# A minibinder against a Paenibacillus YopX domain protein

The surface covered by this binder, on a YopX protein domain-containing protein from Paenibacillus, consisted mostly of strand residues, many of them aromatic, with a few polar and charged loop residues alongside. The binder was an 81-residue miniprotein. Every structure and every effect on binding described here was predicted by computation, and none was measured.

Target sequence: MRGYRFRGKRLDNGEWVFGFGAFIWEDDGVKRAEIYSTCGVYDVDPETVGQYTGKKDEEKNEIFDGDKLYAPGNLDADLQYVGTVEWDDNDNRWEVASFHGRFEYIPDGCVVHGNRWDNPDLLGSEKV

Starting binder sequence: MEFNFEYDENGRAEVIAEYEGKKYRVEALMLNGGKEFNIAITAEDGRIMLMAPVFEDDETPEEIKAVLDEEISAAIKIMAQ

In the starting model, strand 4 of the binder paired with a target strand through backbone hydrogen bonds, from I48 to target I24 and from L50 to target A22. The following loop lay against target R2, R5, F6 and Q51, while the binder's helix reached target R2, F23 and Y36. Binder strands 1 and 2 covered a patch formed by target W87 and N92.

Each step introduced one or two mutations into the parent sequence, meaning the best design up to that point, and was judged against it.

## The loop and helix near target R2 and F20

Once F55V was made, the predicted interaction with the target was strengthened. In the binder loop after strand 4, phenylalanine had made no lasting contact with the target. Valine only grazed target R2, but its neighbour V54 now packed against that arginine. The smaller side chain may have let the loop settle differently, though the change in contacts was modest. F55V was carried forward.

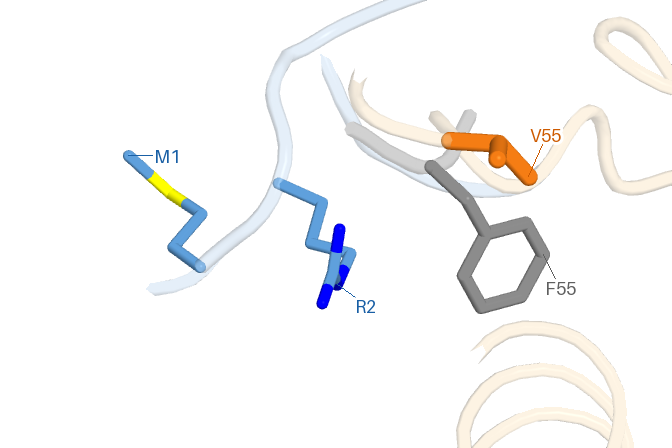
Binder mutation F55V near target M1 and R2, with the old side chain in gray, the new one in orange and target residues in blue. Here and below, any dashes link polar atoms that lie close in one sampled model; the discussion ignores those that don't recur across predictions.

The next step was A75F, and relative to the parent sequence, predicted binding improved. Alanine at this helix position had no steady partner, whereas phenylalanine reached target F20. Elsewhere, binder A52 picked up packing against target Q51, and binder V54 lost its packing against target R2. The larger ring probably helped by covering aromatic surface that a methyl group could not reach. A75F joined F55V in the parent sequence.

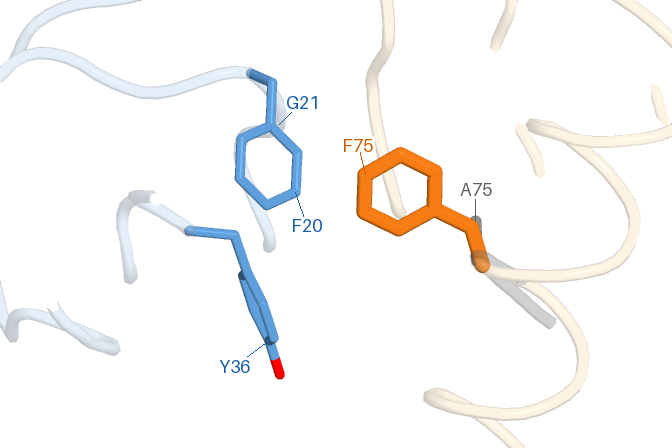
Binder mutation A75F with target F20, G21 and Y36.

## Strand 4 and the loop that follows it

Under L50T, computed binding to the target was far worse. Leucine had packed against target F6 and I24 while its backbone bonded to target A22. The variant could not be placed on the target with confidence, so its contacts were unknown. Threonine is shorter, polar and branched near the backbone, and it probably could not fill the same hydrophobic space. L50 was retained.

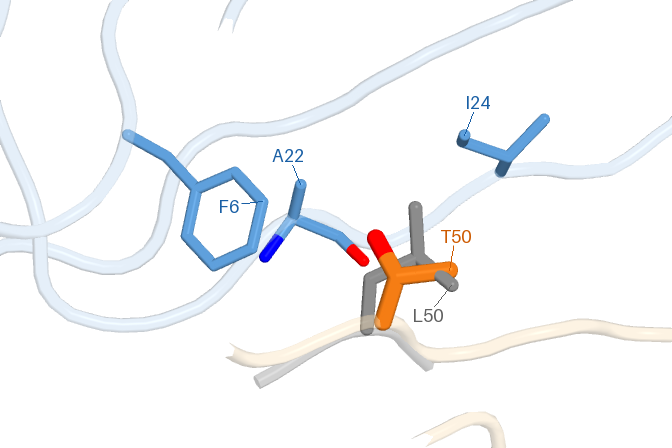
Binder mutation L50T, overlaid on the parent's pose, with target F6, A22 and I24.

Binding was evaluated for I48D together with M79F, and the pair was predicted to hurt it severely. I48 in strand 4 had shared a backbone hydrogen bond with target I24, and M79 in the helix had rested on target F23. No reliable arrangement of the complex emerged. Aspartate is a poor strand former and may have disturbed the pairing, or a rigid ring may have crowded target F23. Neither mutation was tested alone, and both were dropped.

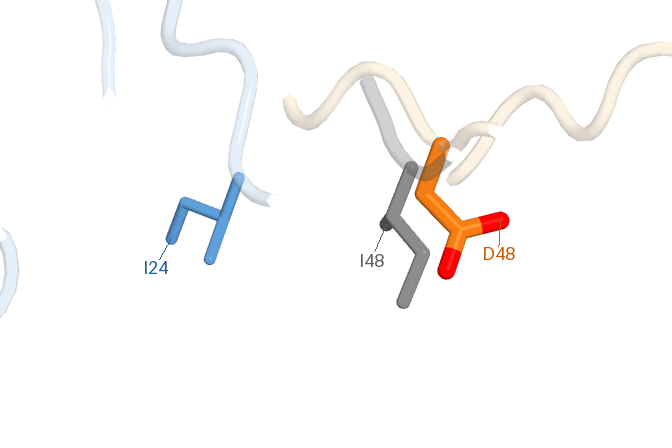
Binder mutation I48D with target I24.

The sequence containing A52G and E71D was predicted to bind the target more loosely. In the loop, A52 had made a backbone hydrogen bond to target R5 and packed against target R5, F6 and Q51. Glycine merely brushed target G3, Y4, F6 and Q51. In the helix, E71 had skimmed target M1 and R2, whereas aspartate hydrogen-bonded to target Y4 and packed against it. Binder V54 also gained contact with target Y52. Losing the alanine's methyl group and loosening the loop may have outweighed these gains, but the two effects could not be separated. Neither mutation was kept.

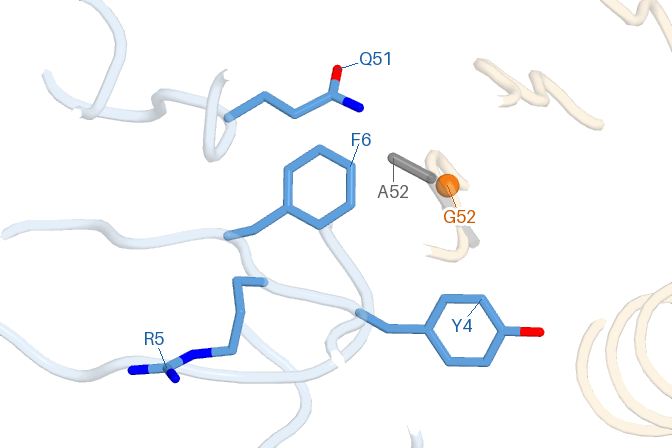
Binder mutation A52G with target Y4, R5, F6 and Q51.

## Strands 1 and 2, and loop position 55

A28S combined with V55F was likely beneficial for binding, judging by the prediction against the parent sequence. Position 28 in strand 2 had no steady target contact as either alanine or serine. The restored F55 packed against target R2, which valine had only grazed, while binder L31 lost its packing against target W87. An aromatic ring can stack favorably on arginine, but valine had been preferred here in the first step, so the gain could not be assigned to phenylalanine alone. Both mutations were carried forward, which undid F55V.

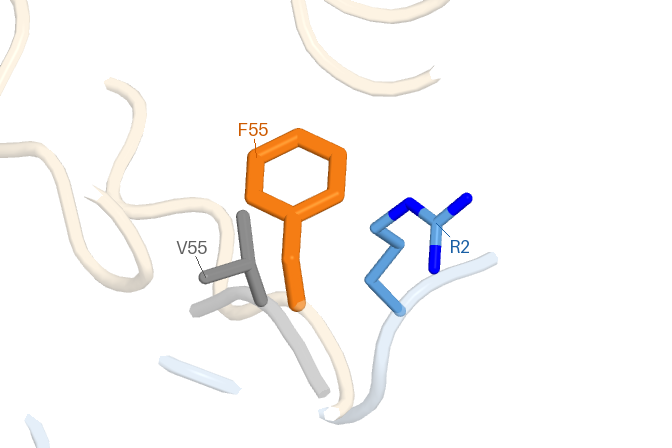
Binder mutation V55F with target R2.

Once L31A was made, the modelled interaction was badly undermined. This strand 2 leucine had made only glancing contact with target N92, and alanine made none that lasted. So small a loss did not explain the size of the effect, although leucine may have supported the binder's own structure. The mutation was discarded.

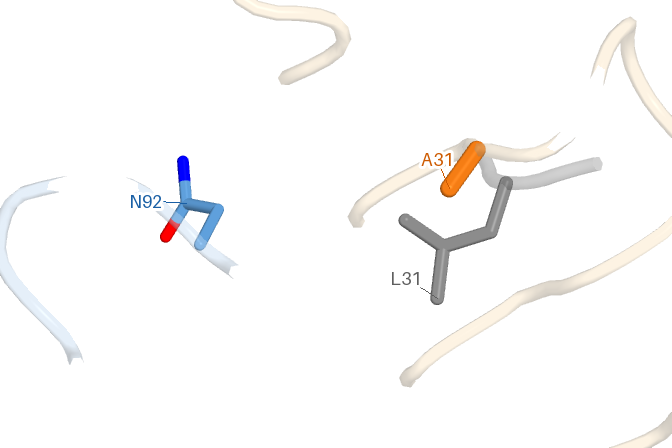
Binder mutation L31A with target N92.

For L29F, also in strand 2, predicted binding deteriorated relative to the parent sequence. Both leucine and phenylalanine packed against target W87 and N92, so the partners alone gave no explanation. The broader, flatter ring may have fitted less well on a patch that leucine already covered. L29 stayed.

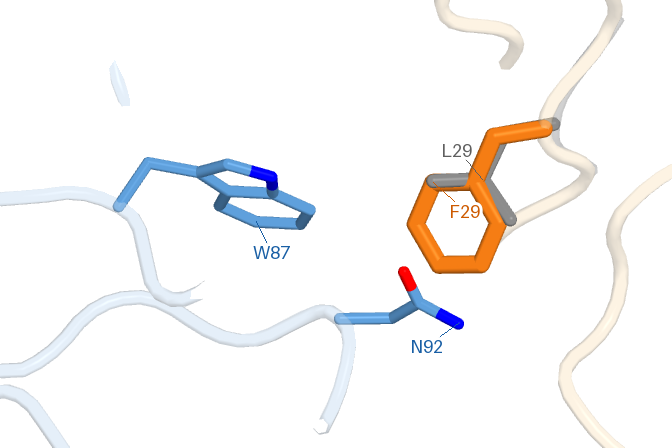
Binder mutation L29F with target W87 and N92.

Under R12K, binding was expected to be essentially unaffected. From strand 1, arginine had hydrogen-bonded to target N92 and to the backbone of target D89, while lysine came only lightly against N92. These bonds apparently added little net benefit, as is common for polar contacts that compete with water, or else the retained positive charge was enough. The parent sequence kept R12.

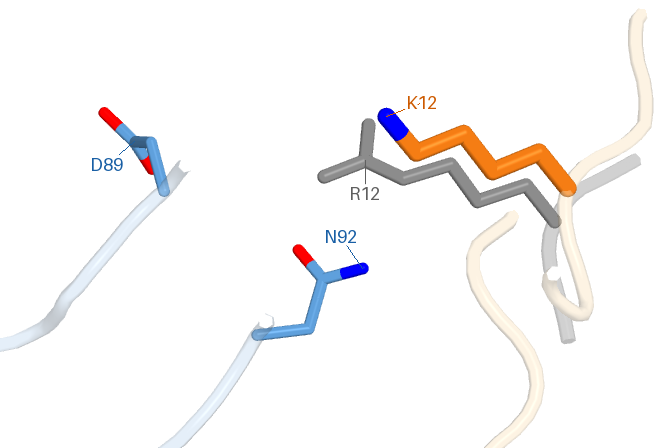
Binder mutation R12K with target D89 and N92.

Binding was computed for L31E, which hurt it greatly. Leucine had lightly touched target N92, and glutamate made similarly faint contact with target W87 and N92. Elsewhere, packing was lost between binder L50 and target A22 and between binder A52 and target R5. Together with L31A, this suggested that a large hydrophobic residue at position 31 helped to seat the binder, despite its slight direct contact. L31E was not adopted.

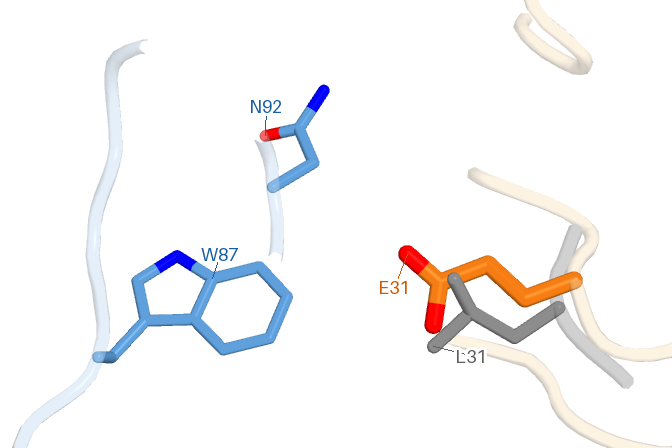
Binder mutation L31E with target W87 and N92.

## The loop over the target's N-terminal residues, and strands 2 and 4

The sequence containing F55I bound the target with about the same predicted tightness. Isoleucine barely reached target R2, against which phenylalanine had packed. However, binder V54 now packed on that arginine and binder E56 formed a salt bridge with it, while binder F75 lost its packing against target Y36. The loop seemed to have several comparable ways of engaging target R2. F55 remained in the parent sequence.

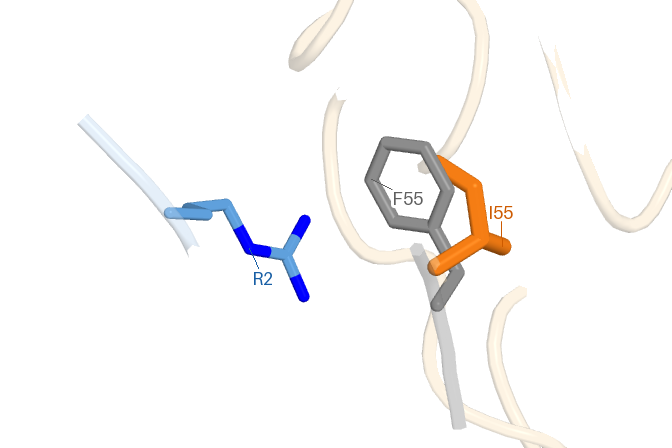
Binder mutation F55I with target R2.

A52K was predicted to be highly detrimental to binding relative to the parent sequence. Alanine had nestled against target R5, F6 and Q51, with a backbone hydrogen bond to R5, and the lysine variant yielded no trustworthy bound model. A long, charged side chain probably had no room there and may also have been repelled by target R5. The mutation was rejected.

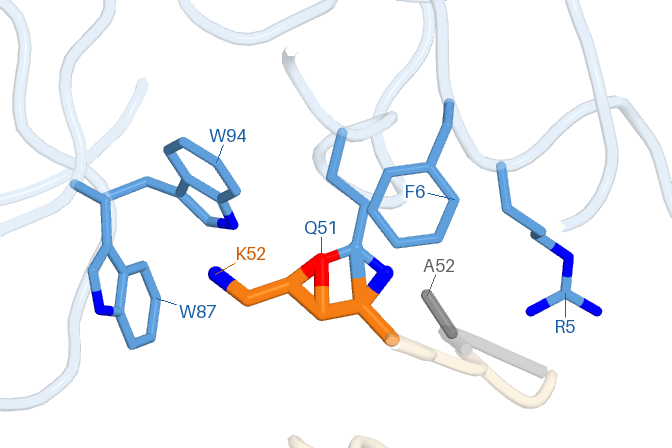
Binder mutation A52K with target R5, F6, Q51, W87 and W94.

Once S28V was made, the predicted interaction remained much as in the parent sequence. Neither residue at this strand 2 position made steady contact with the target. The serine hydroxyl therefore appeared dispensable, which left the earlier gain from A28S with V55F without a clear explanation. S28 was left in place.

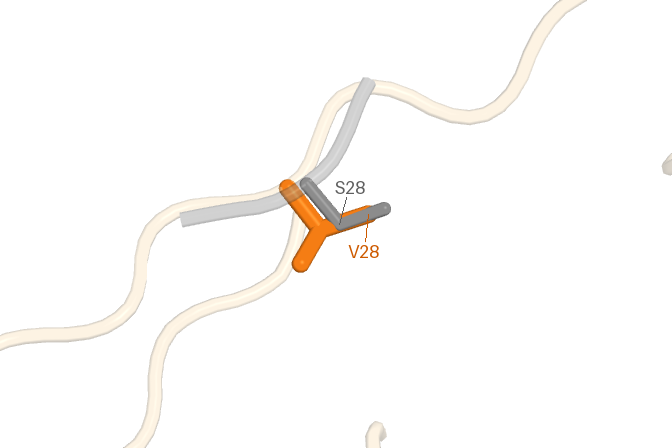
Binder mutation S28V, with no target residue near enough to be drawn.

With R47I, computed binding deteriorated sharply relative to the parent sequence. In strand 4, arginine had lain against target F23 and W25, and the isoleucine variant had no dependable placement on the target. Arginine's long chain and flat, charged tip suit aromatic rings. Isoleucine, although hydrophobic, probably lacked both the reach and that stacking ability. R47 was retained.

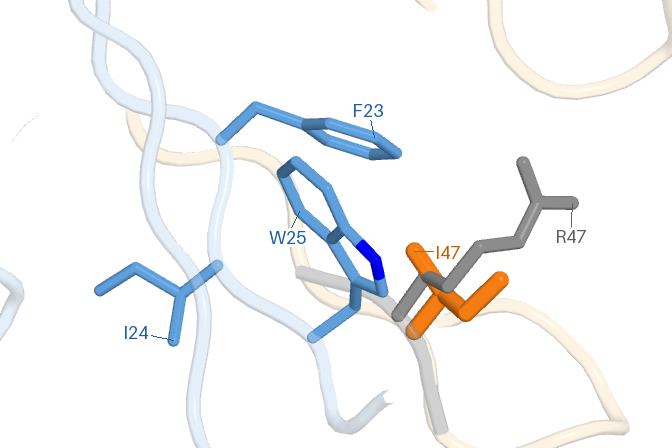
Binder mutation R47I with target F23, I24 and W25.

Under E59W, predicted binding to the target was worse. The loop glutamate had formed a salt bridge with target R2, whereas tryptophan found no steady partner. Tryptophan can stack on arginine in principle, but here the mutation appeared to give up a useful charge pair for nothing in return. It was not carried forward.

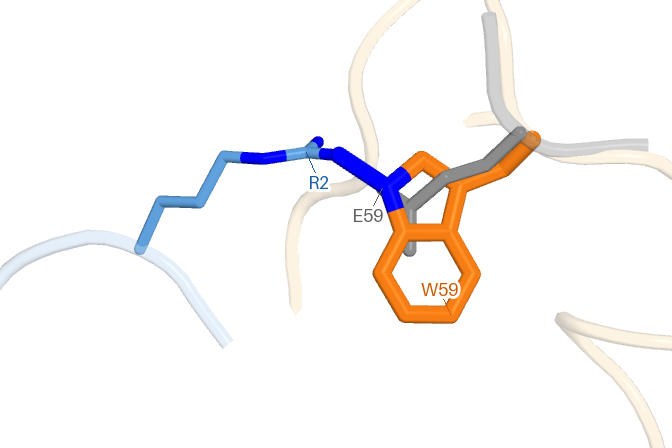
Binder mutation E59W with target R2.

Binding was modelled for L50V with A52W, which together hurt it severely. L50 had packed against target F6, A22 and I24, and A52 against target R5, F6 and Q51, each also contributing a backbone hydrogen bond. The variant's position on the target was uncertain. Valine may have underfilled one site while tryptophan overfilled the other. That would agree with L50T and A52K, although this step isolated neither mutation. Both were discarded.

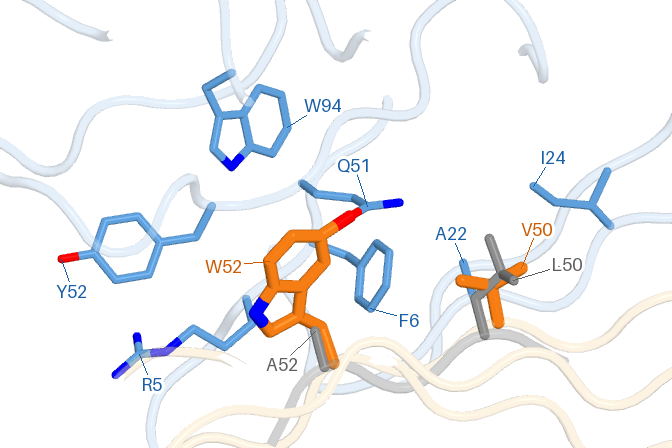
Binder mutations L50V and A52W with target R5, F6, A22, I24, Q51, Y52 and W94.

The sequence containing F55M and E59R was expected to bind the target more loosely. Both loop positions had engaged target R2, F55 by packing and E59 through a salt bridge, and neither replacement held a steady target contact. The charge reversal was a plausible cause, in line with E59W, but a contribution from methionine could not be excluded. The parent sequence stayed as it was.

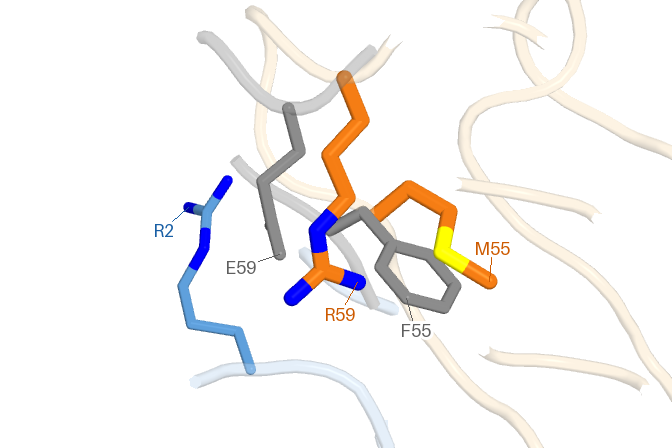
Binder mutations E59R and F55M with target R2.

## The whole interface

The best design overall was the one produced by the step combining A28S and V55F. Because position 55 had returned to phenylalanine, it differed from the start only by A28S and A75F. Its predicted binding was far better than that of the starting design, and its interface was modelled with confidence.

Final binder sequence: MEFNFEYDENGRAEVIAEYEGKKYRVESLMLNGGKEFNIAITAEDGRIMLMAPVFEDDETPEEIKAVLDEEISAFIKIMAQ

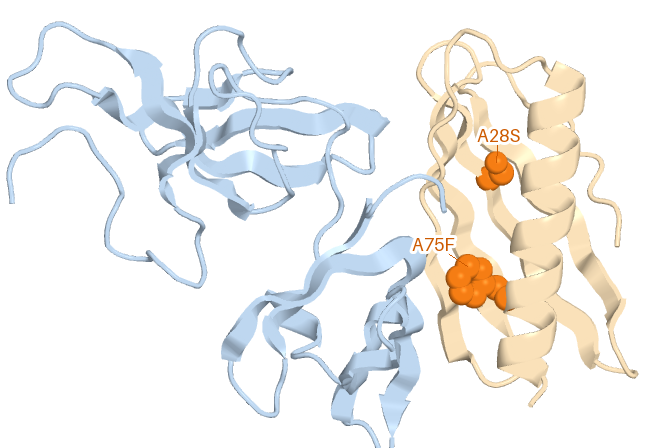
The whole final complex, with the target in pale blue, the binder in pale orange and the side chains that differ from the start as orange spheres.

The predictions favored a binder built around strand pairing, with binder I48 and L50 bonded to the backbone of target I24 and A22. Around that pairing, they favored arginine at binder position 47 over target F23 and W25, leucine at 50 against target F6 and I24, and a small alanine at 52 against target R5, F6 and Q51. The target's aromatic patch of F20, F23 and Y36 was best covered with phenylalanine at binder position 75, alongside the hydrophobic M49, I78 and M79.

Near target W87 and N92, leucine was preferred at binder positions 29 and 31. Target R2 was best met by an acidic residue at binder position 59, with either phenylalanine or isoleucine at 55. The binder also tolerated lysine at 12 and valine at 28.

The binder changes to avoid, by these predictions, were a shorter or polar residue at 50, a long or bulky one at 52, isoleucine at 47, alanine or glutamate at 31, phenylalanine at 29 and loss of the negative charge at 59. I48D with M79F, and A52G with E71D, were also disfavored, though only tested as pairs.